Designing a minibinder for a Streptomycetaceae sigma-70 region 4 protein

The target is an RNA polymerase sigma-70 region 4 domain-containing protein from Streptomycetaceae.

Target sequence, possibly a single domain: MTSRPDDDDVEEVRRVEDLISALEAVEDPTDRFRRAGELLATWSTQQSRISGIRQQVVVSLRAEGVSYRKIAKTLGVSPVRVQQIEKGETSHKRGKARPKSDSVSHGNESSDGRTESR

Starting binder: MSDEEADEEIRLLNERFNRSMDRVIELIRKNPLMTDKEISRITRRIRGQYIDEMTRILEKAAQ

Predicted structure:
Amino acid sequence: MTSRPDDDDVEEVRRVEDLISALEAVEDPTDRFRRAGELLATWSTQQSRISGIRQQVVVSLRAEGVSYRKIAKTLGVSPVRVQQIEKGETSHKRGKARPKSDSVSHGNESSDGRTESR
Amino acid sequence: MSDEEADEEIRLLNERFNRSMDRVIELIRKNPLMTDKEISRITRRIRGQYIDEMTRILEKAAQ
């Protein structure tokens, strides 16, 4: 019965460290930069998709009159986090770490979404 | 392994990862009340598989 989340976290950190070491072993610095960037972009895209779905769930429940406290219990987060999710903030405690303007984090995918539900 | 072979394996890995995440997205859409813990467990497993395979590919390409 050793359900310690710290053990899962330690193993995940070890995997990330191994990956970083493998990326650092790539001799060509341009290739190393490219592969790291593609990996980060791939993960960031999928994380944003999940965050967007959770935002839409919160917005819909709020429109139905469900309190932040009840939503927080359902989603397993704090009520403050629910408000952050509703506003489109990341689940990171650091707030808006995503708006790296150099990465065109604002307009590109949102513009493509203009026809998604029509 | 050649650089071309590594690039192809990475493309295939990214396709598998995106396909798995599409299934996760569909699951969340069908179960909008899933907790963060449940979602994290699934995404952590998929990400761990991705990390393990990517590390293997990069290490193989270095040799």

All structures and outcomes here are computed estimates, and none has been measured experimentally.

1. Problem: How does the starting binder respond to F17Y in helix 1 and R47P in helix 2? Solution: The mutant is far inferior by the score and has no reliable modeled placement. Originally, F17 touches target T42, W43 and Q46, while R47 meets target W43 and forms a salt bridge with E12. Proline probably disrupts the helix, although tyrosine's hydroxyl could also interfere. Both substitutions are dropped, as only improvements carry forward.

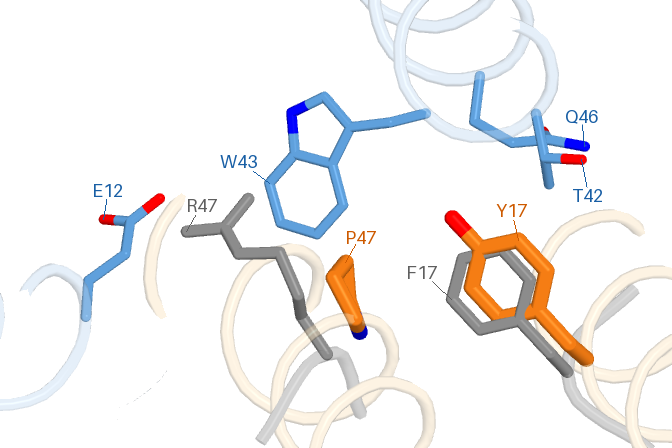
Binder F17Y and R47P with target E12, T42, W43 and Q46, showing old side chains in gray, new in orange and target residues in blue. Each close-up shows one of several predicted models, with close polar atoms joined by dashes; the description keeps to bonds found in a majority of the models.

2. Problem: What follows from M21I in binder helix 1 and R44A in helix 2? Solution: The score is essentially unchanged. Isoleucine keeps target Q46 and adds I50, while alanine gives up salt bridges to target D9 and E12. Either those bridges matter little or the added packing offsets their loss.

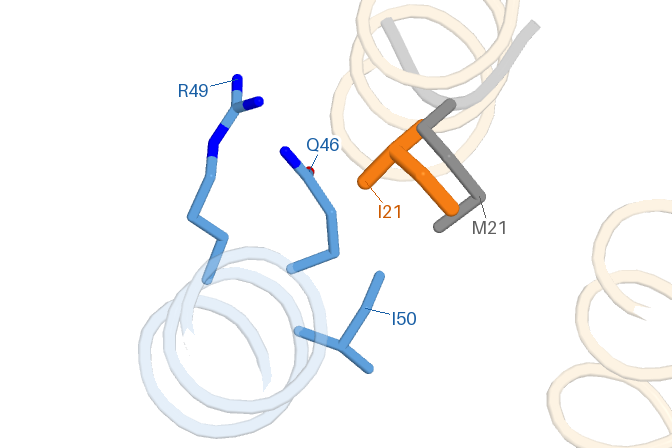
Binder M21I with target Q46, R49 and I50.

3. Problem: What do M21E in helix 1 and Y50F in helix 2 do? Solution: They are predicted to destabilize the complex greatly, leaving its arrangement uncertain. M21 originally lies against target Q46, and Y50 against target L39 and W43. A charge near hydrophobic target I50 may be costly, but so may losing the tyrosine hydroxyl.

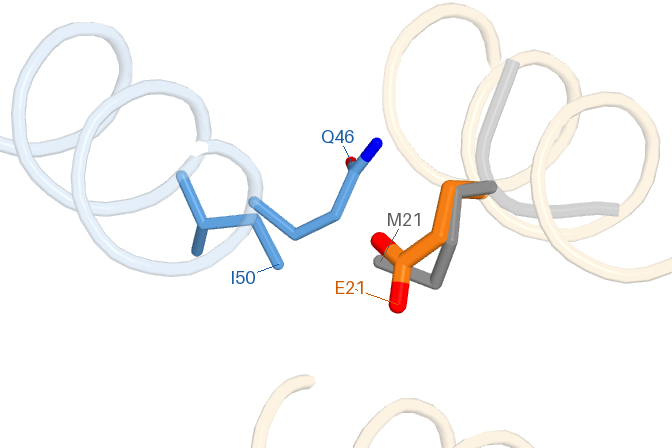
Binder M21E with target Q46 and I50.

4. Problem: How does D7W in helix 1 fare with L58I in helix 2? Solution: This mutant is inferior by the score. Tryptophan replaces salt bridges to target R34 and R35 with packing there and against E38. Isoleucine retains target A22 and L23 and adds R35. The extra contacts may not repay the lost charge pairing.

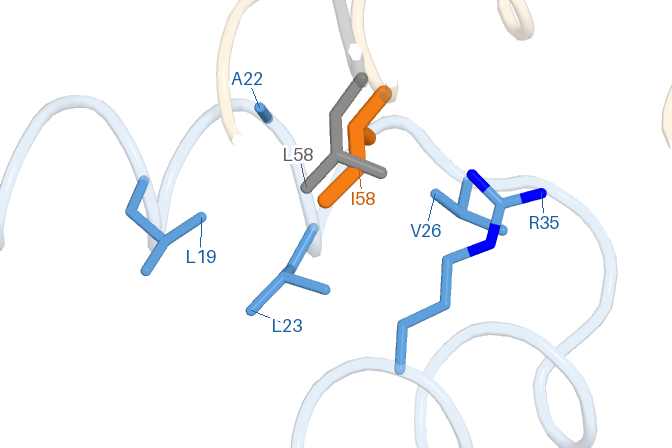
Binder L58I with target A22, L23 and R35.

5. Problem: What is the effect of D22E in helix 1 with L58V in helix 2? Solution: The pair is predicted to destabilize the complex. Glutamate still pairs with target R49, and valine still meets target A22 and L23. These contacts explain little, although binder I25 does lose target I50.

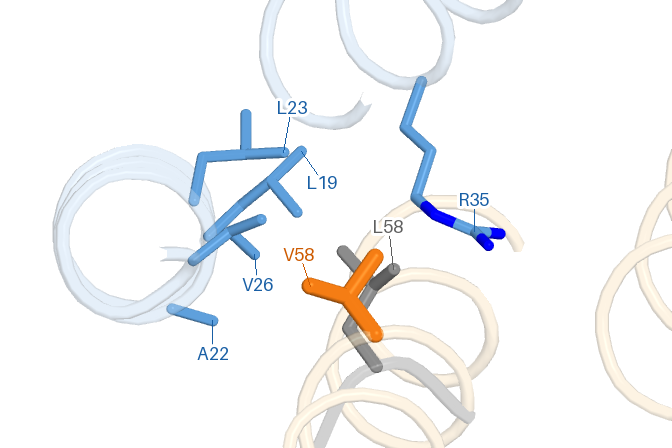
Binder L58V with target L19, A22 and L23.

6. Problem: What happens with M34E in the binder's loop and L58K in helix 2? Solution: The result is far inferior by the score, with no dependable bound structure. M34 only grazes target L75, whereas L58 rests against target A22 and L23. Lysine's charge plausibly suits that nonpolar patch poorly, though its effect is not isolated.

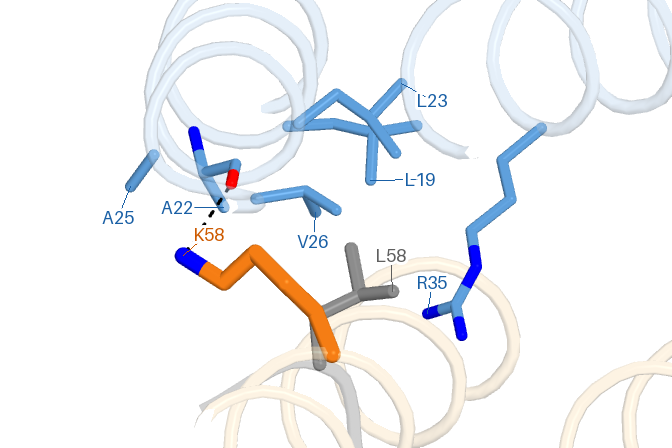
Binder L58K with target A22, L23 and V26.

7. Problem: How do I25V in helix 1 and R44I in helix 2 perform? Solution: They are predicted to destabilize the complex. The shorter valine keeps target R49 and I53 but loses I50. Isoleucine touches target E12 without either former salt bridge. Since mutant 2 tolerates losing those bridges, reduced packing at binder position 25 is the likelier cause.

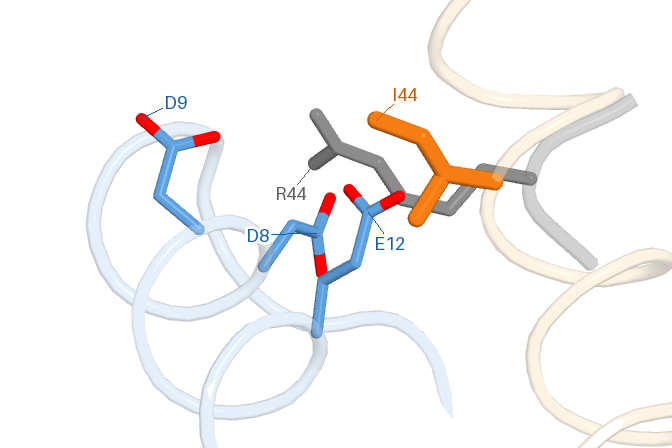
Binder R44I with target D8, D9 and E12.

8. Problem: What comes of N18H in helix 1 and E59I in helix 2? Solution: Predicted stability stays about level. Histidine preserves asparagine's hydrogen bond to target Q46, and binder position 59 only brushes target A22 with either side chain, consistent with little change.

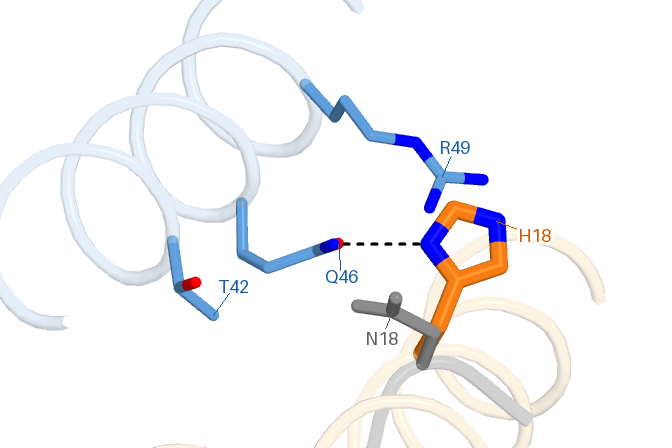
Binder N18H with target T42, Q46 and R49.

9. Problem: What if helix 1 receives I10G and I25E? Solution: By the score, the mutant is inferior. Glycine loses the packing against target R35 and may loosen the helix. Glutamate gains a salt bridge to target R49 but abandons I50 and I53, while binder F17 loses target W43. The new bridge apparently cannot offset these losses.

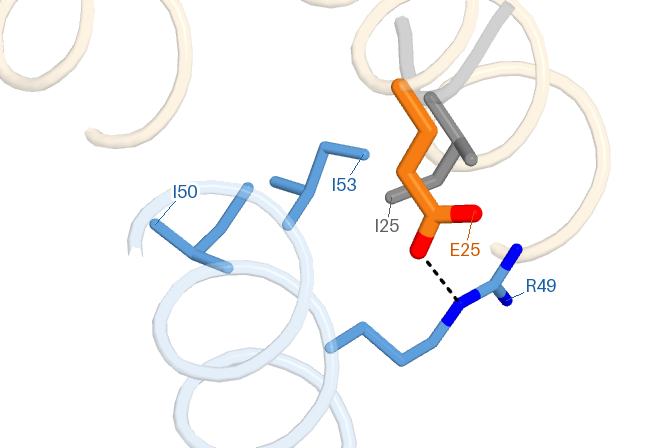
Binder I25E with target R49, I50 and I53.

10. Problem: How does the binder fare with D22Q and I25W in helix 1? Solution: Severe destabilization is predicted, and no trustworthy placement emerges. Glutamine removes the charge that pairs with target R49. Tryptophan may also be too bulky for isoleucine's place against target R49, I50 and I53.

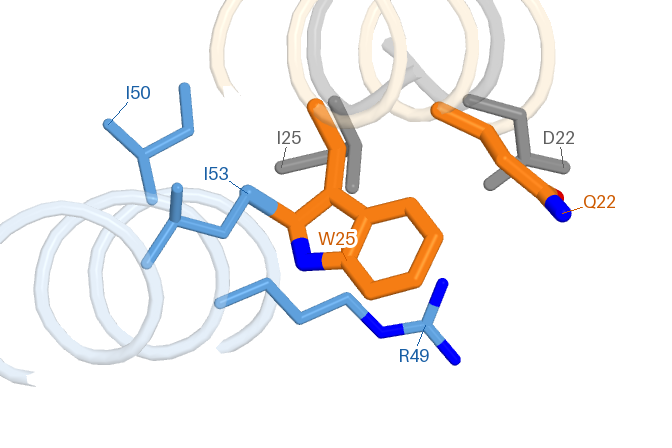
Binder I25W and D22Q with target R49, I50 and I53.

11. Problem: What results from R29K in helix 1 and I51V in helix 2? Solution: The mutant is inferior by the score. Lysine keeps target I53, and valine keeps target R15, L19 and W43. The unchanged partners offer no clear explanation, though valine may fill its space less completely.

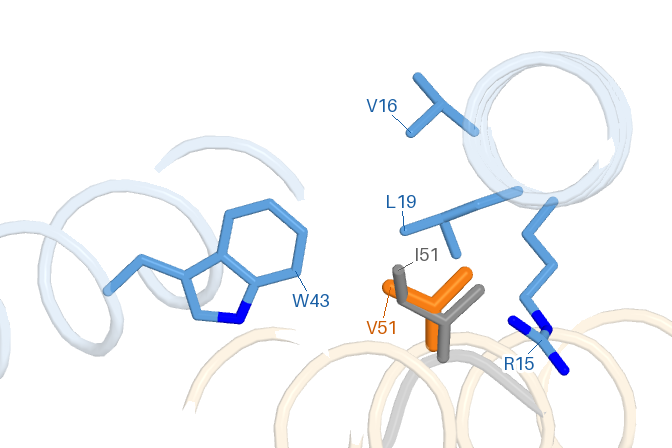
Binder I51V with target R15, V16, L19 and W43.

12. Problem: How do I10W in helix 1 and L58F in helix 2 affect the complex? Solution: They are predicted to destabilize it. Both keep their old partners, with tryptophan adding target E38 and phenylalanine adding target L19, V26 and R35. However, binder F17, D52 and T55 lose packing against target W43, R15 and D18, respectively. The larger rings may unseat other parts of the interface.

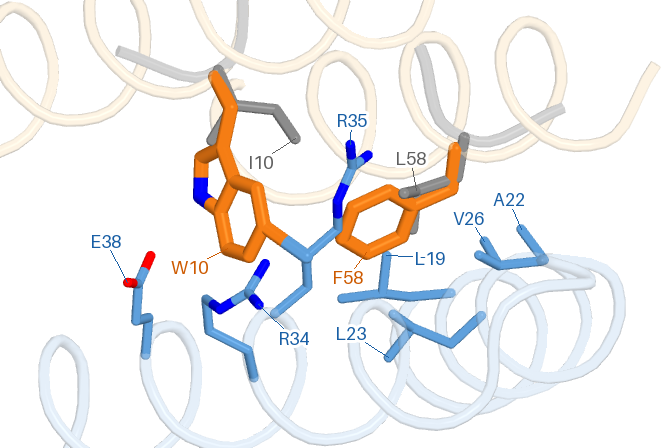
Binder L58F and I10W with target L19, A22, L23, V26, R35 and E38.

13. Problem: What about R29L in helix 1 with G48E in helix 2? Solution: The mutant scores about the same as the best design so far, still the starting binder. Leucine maintains contact with target I53. Glutamate forms a salt bridge with target R15, which glycine hardly reaches, but may add little because binder D52 already pairs there.

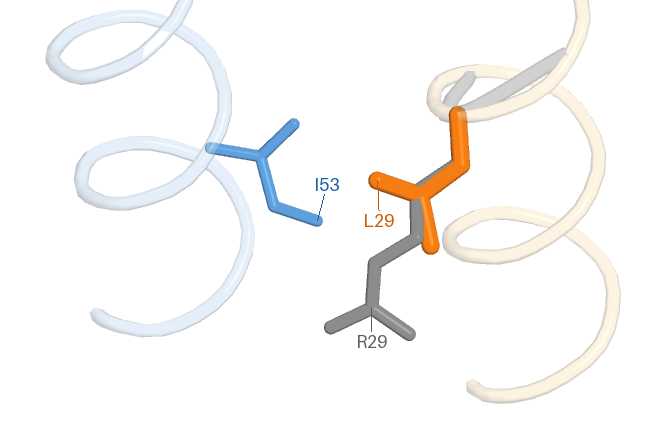
Binder R29L with target I53.

14. Problem: What happens when helix 1 receives D3K and M21F? Solution: The mutant is superior by the score and becomes the best design so far. D3 only skims target R35, whereas lysine forms a salt bridge with target D31, despite the positive R34 nearby. Phenylalanine keeps target Q46 and extends to I50. Charge pairing, hydrophobic coverage or both may help, and both substitutions carry forward.

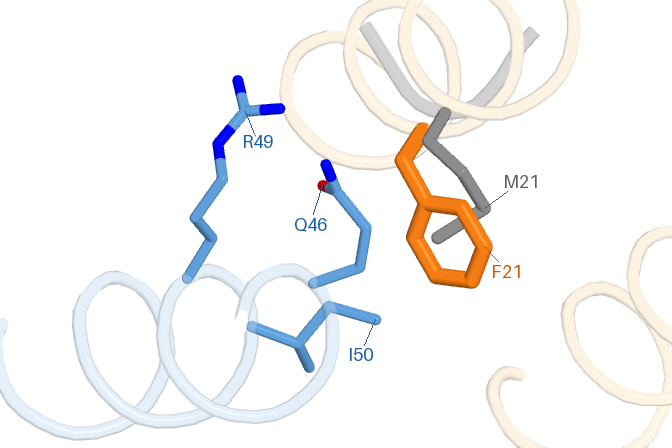
Binder M21F with target Q46, R49 and I50.

15. Problem: How does this updated design respond to D22A and I25V in helix 1? Solution: The substitutions are predicted to destabilize the complex. Alanine forfeits the salt bridge to target R49, and valine retains target R49 but loses I50 and I53. Either loss could be responsible, and binder V24 reaching target I50 apparently does not compensate.

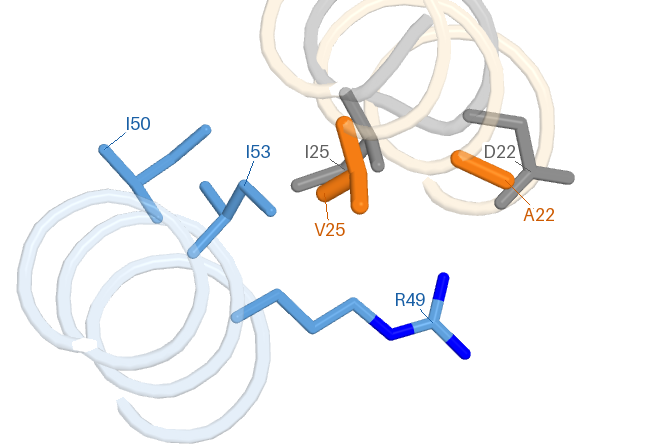
Binder I25V and D22A with target R49, I50 and I53.

16. Problem: What do K3Q in helix 1 and D52Y in helix 2 do? Solution: They leave the mutant inferior by the score. K3's salt bridge to target D31 and D52's to target R15 both disappear, and neither neutral replacement makes a lasting contact. This suggests that at least one bridge matters.

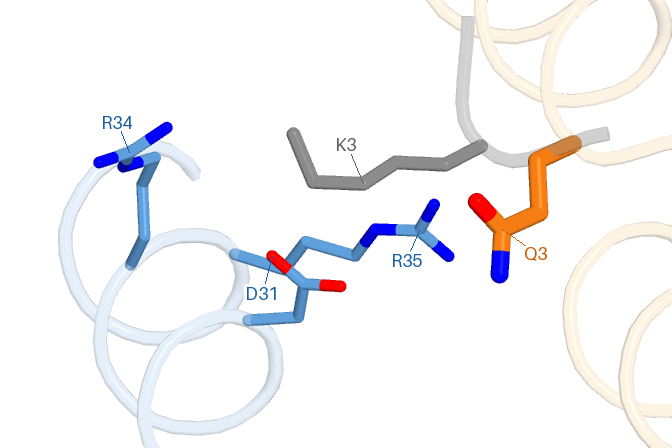
Binder K3Q with target D31, R34 and R35.

17. Problem: What is the effect of D7Q and N14L in helix 1? Solution: Together they are predicted to destabilize the complex greatly. Leucine settles against target T42, which asparagine only grazes, but glutamine loses the salt bridges to target R34 and R35. Binder K3 also switches from target D31 to D28. Alongside mutant 4, this suggests that binder position 7 needs its negative charge.

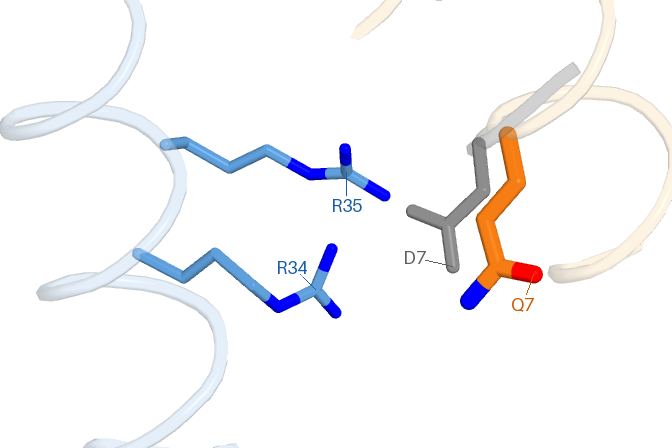
Binder D7Q with target R34 and R35.

18. Problem: How do N18K and I28M in helix 1 perform? Solution: They are predicted to stabilize the complex, and both are kept. Methionine retains target I50 and I53 and also reaches R54. Lysine loses the hydrogen bond to target Q46 and sits near the like-charged R49, so its contacts do not explain the gain. Methionine's longer reach is a plausible but unisolated cause.

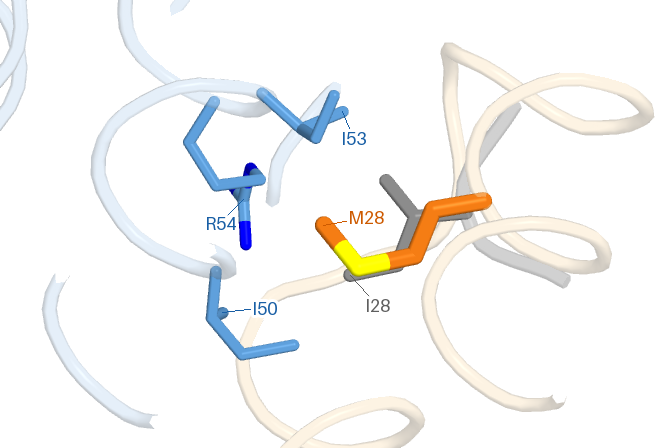
Binder I28M with target I50, I53 and R54.

The overall best design carries D3K, N18K, M21F and I28M. It is far superior to the start by the score, and its interface is modeled with confidence.

Final binder: MSKEEADEEIRLLNERFKRSFDRVIELMRKNPLMTDKEISRITRRIRGQYIDEMTRILEKAAQ

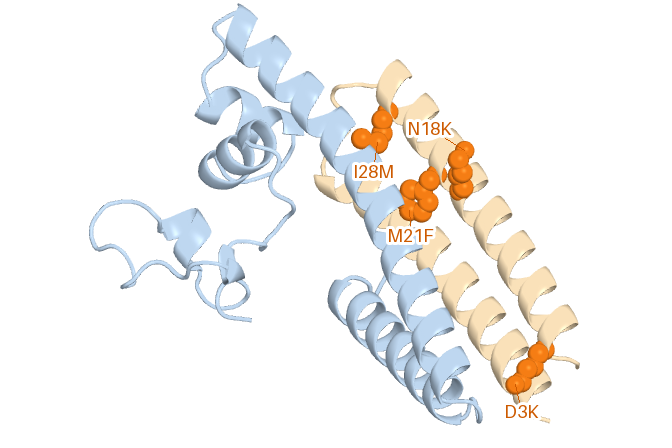
The final complex, with the target pale blue, the binder pale orange and side chains that differ from the start as orange spheres.

Because substitutions come in pairs, preferences at single positions are inferences. The predictions favor hydrophobic side chains along binder helix 1: F17 against target W43, and F21, I25 and M28 across target Q46, I50 and I53. On helix 2, binder Y50, I51, M54 and L58 cover target L19, A22, L23, L39 and W43.

Around this core, they favor complementary charges, especially an acid at binder position 7 facing target R34 and R35. Binder K3 pairs with target D28 and D31, while binder D22, D36 and D52 pair with target R49, R54 and R15, respectively.

The predictions disfavor neutralizing binder D7, putting proline in helix 2, and placing charges at binder positions 21, 25 or 58. Every mutant altering I25 or L58 is inferior by the score, so the modeled interface favors keeping isoleucine and leucine there.